The target is the manganese transport regulator from Eubacteriales.

Target sequence: MKQRRVTENYLKTIYELSQKGVVRNQHLVHALSVSRATVSVSVKILAEEGFVYLVDGKYIYLTQKGLQIAKEMNERYQVLCKLLISLGVKPEIASRDACELEHCMGAESFSALKTLVQCEI

Starting binder sequence: SELREALEKLAEDPSDDIMDDAWDAAEEALDAAKRRGDRREVRRIKREIREAMESMSPEAREMLDELLAAQ

All structures and all effects on binding described here came from calculation, not from experiment.

The first candidate made the change D24N in the binder's second helix, where Asp24 had formed a salt bridge with the target's Arg24. It was predicted to be advantageous and became the parent. Asn24 only grazed target Arg24, Gly57 and Lys58. Binder Asp17, Asp20 and Asp21 already paired with that arginine, so removing a charge may have eased crowding among the acids.

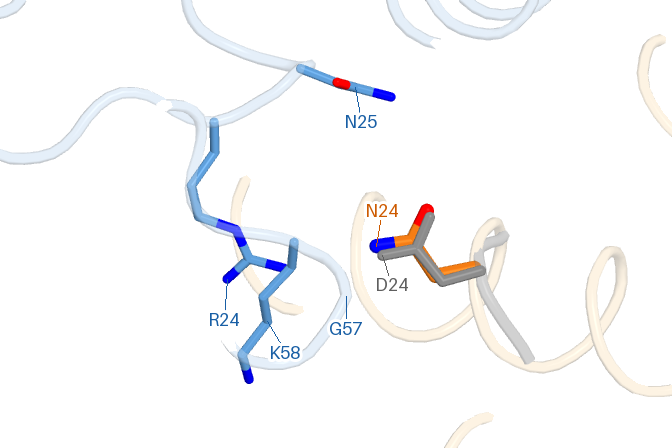
D24N beside target Arg24, Gly57 and Lys58, with the old side chain gray, the new one orange and target residues blue. The close-ups each come from a single predicted structure, whose polar contacts are dashed; the text follows the consensus of the predictions, so the two can differ.

E66W altered the fourth helix, where binder Glu66 hydrogen-bonded to target Ser35 and the backbone of Ala37, and also rested against Ala37. The calculation strongly disfavored it and gave no reliable pose. A bulky indole probably fitted poorly so close to the target's backbone.

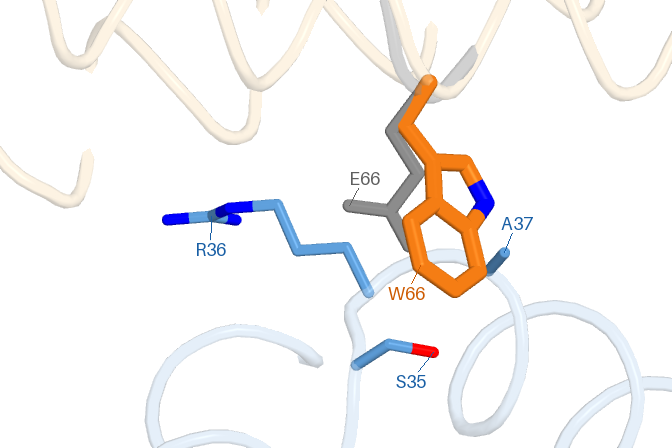
E66W overlaid on the parent's pose, near target Ser35, Arg36 and Ala37.

W23F and N24I came together. Binder Trp23 had lain against target Arg36 and Ala37, while Asn24 made only its glancing contacts. The pair was expected to help, and both changes passed into the new parent. Phe23 kept the tryptophan's partners and added target Ser40, and Ile24 packed against target Lys58. Binder Asp16 gained a backbone hydrogen bond with Arg36, while Asp21 lost its salt bridge to Lys58 and Glu66 its close contacts with Ala37. The smaller ring may have seated better, or isoleucine may have suited the lysine's hydrocarbon stem, but neither change was tested alone.

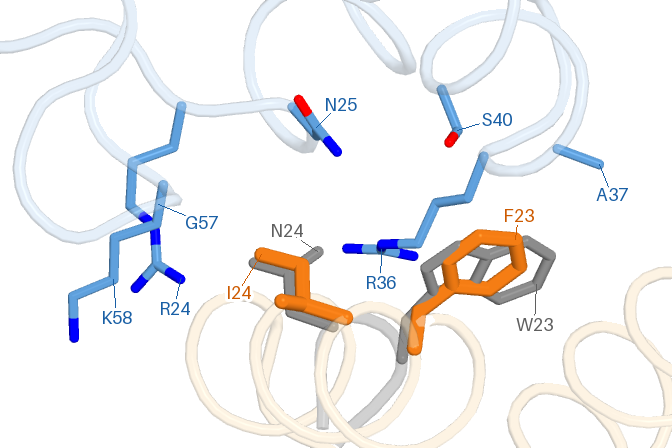
W23F and N24I with target Arg36, Ala37, Ser40 and Lys58.

The next candidate combined D17H and E27T. Binder Asp17 had a salt bridge to target Arg24 and a hydrogen bond to Gln26; Glu27 had the same kinds of bond to target Lys44 and Ser40, respectively. This was computed to be highly unfavorable, and no dependable pose emerged. Losing two acids that faced positive charges was a plausible cause, though their shares could not be separated.

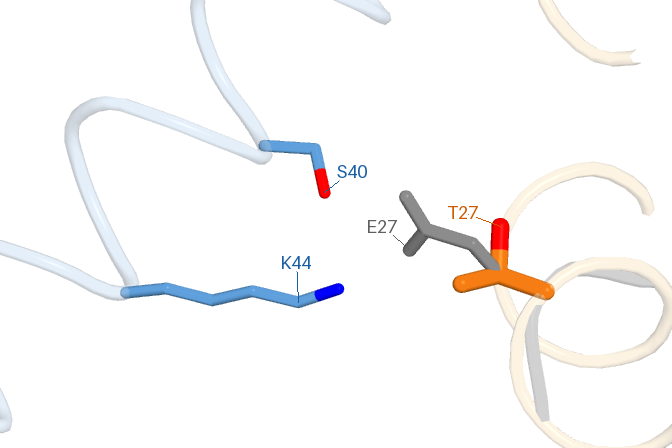
E27T overlaid on the parent's pose, near target Ser40 and Lys44.

D20N was paired with F23N. Binder Asp20 had formed salt bridges with target Arg24 and Arg36, packed against Asn25 and Gln26, and hydrogen-bonded to the Gln26 backbone. Phe23 had covered target Arg36, Ala37 and Ser40. The prediction was severely damaging, with the binder's placement left uncertain. Either the missing charge or the missing ring could have been responsible.

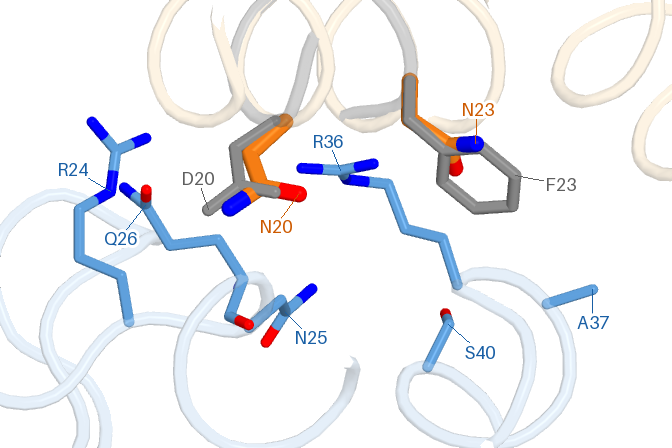
D20N and F23N overlaid on the parent's pose, near target Arg24, Gln26, Arg36 and Ala37.

D20S changed only the binder aspartate that linked the target's two arginines. It was expected to hurt badly and yielded no trustworthy pose. A short, neutral serine presumably could not hold those positive groups as a carboxylate had.

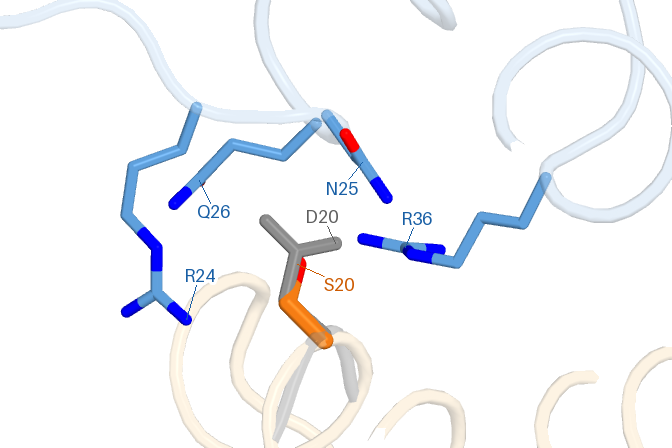
D20S overlaid on the parent's pose, near target Arg24, Asn25, Gln26 and Arg36.

With E27H, histidine replaced the binder glutamate that reached target Ser40 and Lys44. The calculation disfavored this heavily. His27 made no lasting contact with the target, although binder Glu66 again packed against Ala37. A largely uncharged ring was probably a poor partner for the lysine.

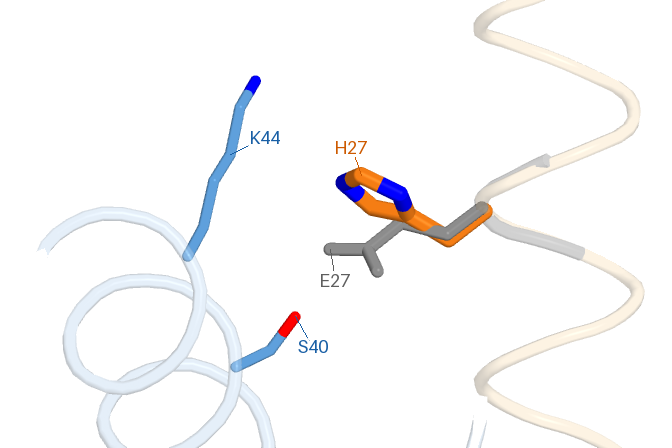
E27H with target Ser40 and Lys44.

D20Y put an aromatic ring in place of binder Asp20, between target Arg24 and Arg36. It was predicted to be very damaging. The binder adopted a different pose, with Tyr20 against target Lys44 and Ile45, suggesting that the original site could not accommodate a large, neutral side chain.

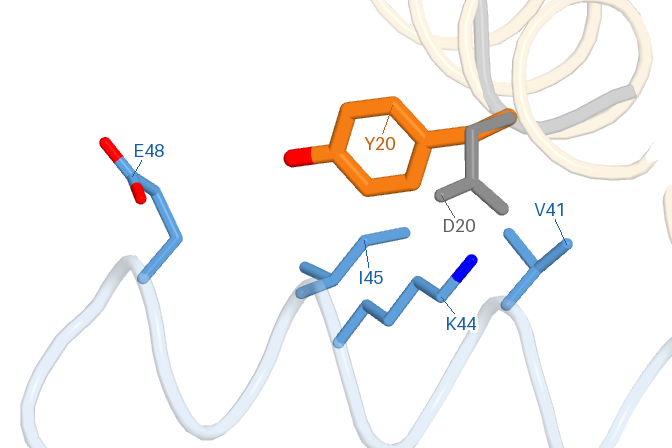
D20Y with target Val41, Lys44, Ile45 and Glu48, the old binder overlaid on the new pose.

D20E lengthened the same arginine-linking side chain by one methylene while keeping its charge. The computed effect was strongly unfavorable. Glu20 retained the salt bridge to target Arg24 and bonded to the Asn25 and Gln26 backbones, but lost the bridge to Arg36. Binder Asp16 also lost its packing against Gln26 and His30 and its backbone bond with Arg36. New links from binder Asp17 to Gln26 and from Asp21 to Lys58 did not compensate. Position 20 apparently needed aspartate's length as well as its charge.

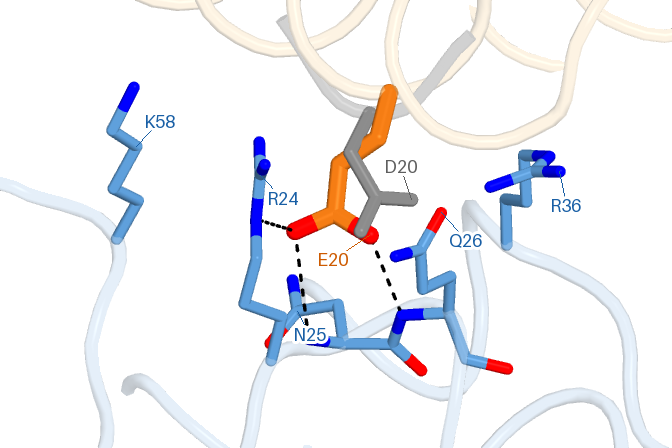
D20E with target Arg24, Asn25, Gln26, Arg36 and Lys58.

Another candidate joined D17N to F23L, changing the binder acid that met target Arg24 and Gln26 and the ring that lay on Arg36, Ala37 and Ser40. The calculation weighed heavily against it, and the pose could not be settled. Asparagine lacked the charge and leucine the flat face, and either loss might have mattered.

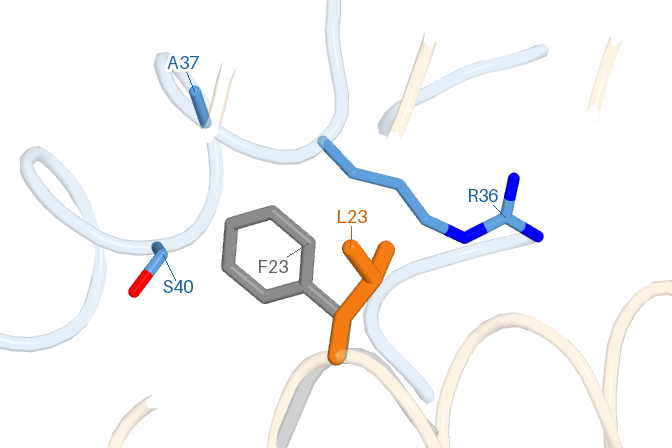
F23L overlaid on the parent's pose, near target Arg36, Ala37 and Ser40.

D17W and E27D replaced binder Asp17, the partner of target Arg24 and Gln26, and shortened Glu27, the partner of Ser40 and Lys44. Together they were expected to hurt greatly, and no convincing pose was found. Tryptophan gave up a salt bridge and added much bulk, making it the likelier cause, though this candidate alone could not show that.

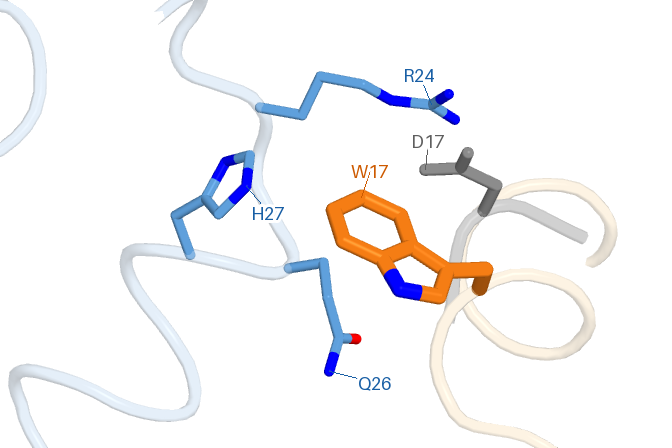
D17W with target Arg24, Gln26 and His27.

D21E extended binder Asp21, which had a salt bridge to target Arg24. This was computed to be unfavorable. Glu21 merely brushed Arg24 and Lys58, and binder Asp20 no longer packed against target Asn25. The extra length seems to have moved the carboxylate out of position.

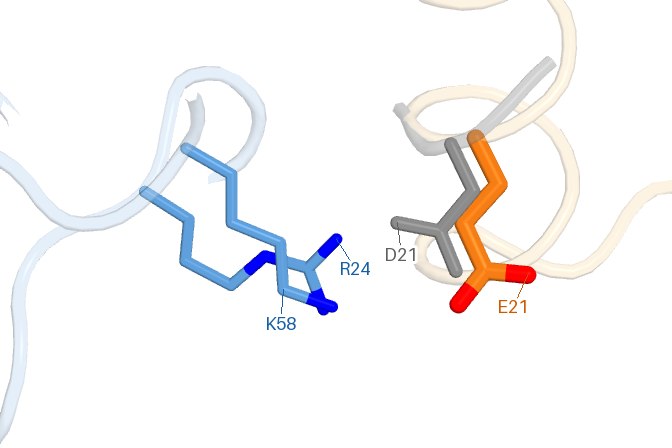
D21E with target Arg24 and Lys58.

D16Q changed binder Asp16, which had packed against target Gln26 and His30, hydrogen-bonded to His30, and held Arg36 through a salt bridge and a backbone hydrogen bond. It was predicted to be tolerated, with no clear gain, so the parent stayed. Gln16 kept the Gln26 contact and backbone bond and traded the salt bridge for a hydrogen bond. Its His30 contacts disappeared, as did the contact between binder Phe23 and target Ser40. A neutral polar group appeared sufficient here.

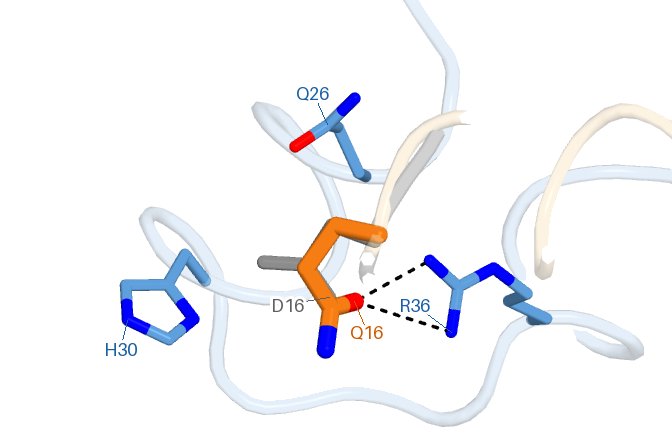
D16Q with target Gln26, His30 and Arg36.

E27D was then tried alone, shortening the binder's link to target Ser40 and Lys44. The calculation was essentially indifferent, and the parent kept Glu27. Asp27 preserved the Lys44 salt bridge without the Ser40 hydrogen bond, implying that charge mattered more than reach. This also pointed to D17W as the main problem in the earlier pair.

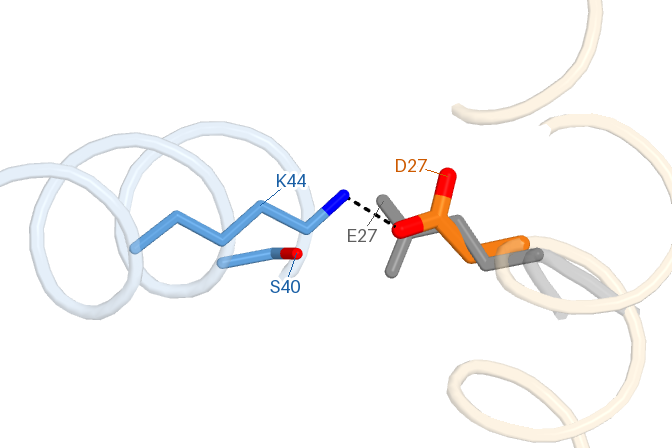
E27D with target Ser40 and Lys44.

F23Q exchanged the binder ring on target Arg36, Ala37 and Ser40 for a polar amide. It was expected to hurt considerably. Gln23 touched Arg36 and hydrogen-bonded to its backbone but left Ala37 and Ser40. Binder Asp16 lost its backbone bond with Arg36, and Asp20 its packing against Asn25. The new hydrogen bond evidently could not replace a broad nonpolar face.

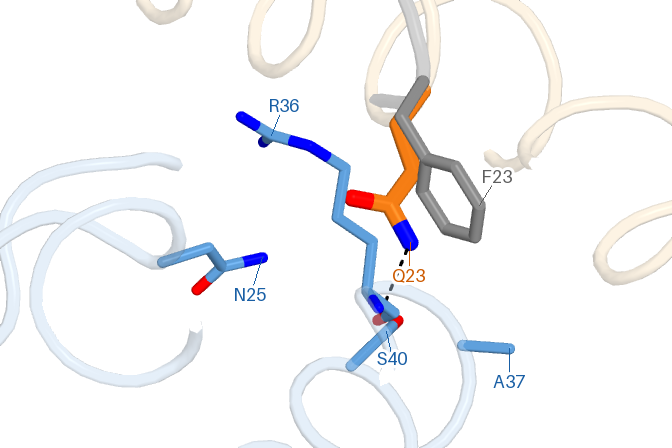
F23Q with target Asn25, Arg36, Ala37 and Ser40.

F23L and E66S altered that same ring and binder Glu66, which by then only skimmed target Ser35 and Ala37. The combination was predicted to be highly damaging and produced no credible pose. Because Glu66 had so little contact, suspicion fell on the loss of the ring, although leucine was never tested alone.

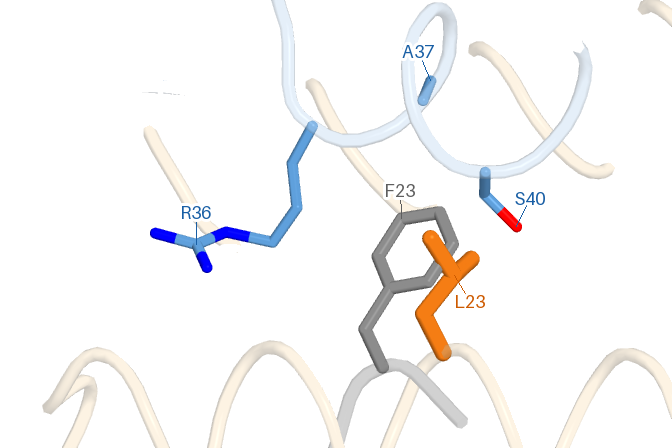
F23L overlaid on the parent's pose, beside target Arg36, Ala37 and Ser40.

The best design overall carried W23F and, by way of D24N, N24I. The calculation strongly favored it over the starting binder and modelled its interface with confidence.

Final binder sequence: SELREALEKLAEDPSDDIMDDAFIAAEEALDAAKRRGDRREVRRIKREIREAMESMSPEAREMLDELLAAQ

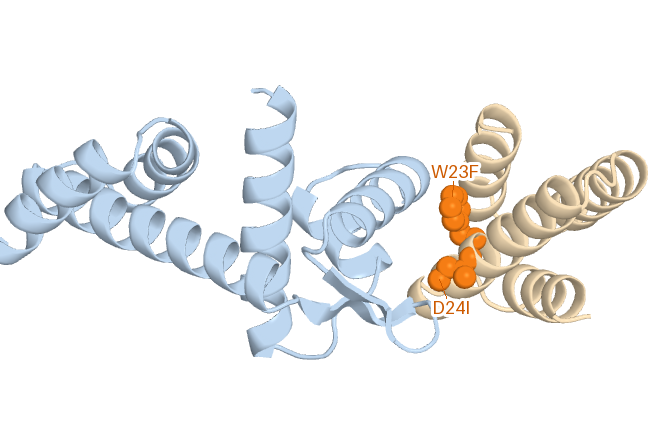
The whole final complex, with the target pale blue, the binder pale orange and side chains that differ from the start as orange spheres.

For this target, the predictions favored an acidic helix face with a small nonpolar patch. Binder position 20 needed aspartate between target Arg24 and Arg36; serine, tyrosine and even glutamate were disfavored. Position 23 did best with an aromatic ring over target Arg36 and Ala37, and position 27 needed an acid, of either length, facing target Lys44.

Near target Arg24, aspartate was preferred to glutamate at binder position 21. Asp17 also looked worth keeping, although it was only changed in pairs. Position 24 did better uncharged, with isoleucine against target Lys58 in the best design, and position 16 accepted glutamine. Binder Met19 and Met63 packed against target Arg36 but went untested. The calculations argued against lengthening the aspartates at 20 and 21, replacing the ring at 23 with a nonaromatic side chain, removing the charge at 27, or placing tryptophan at 17 or 66.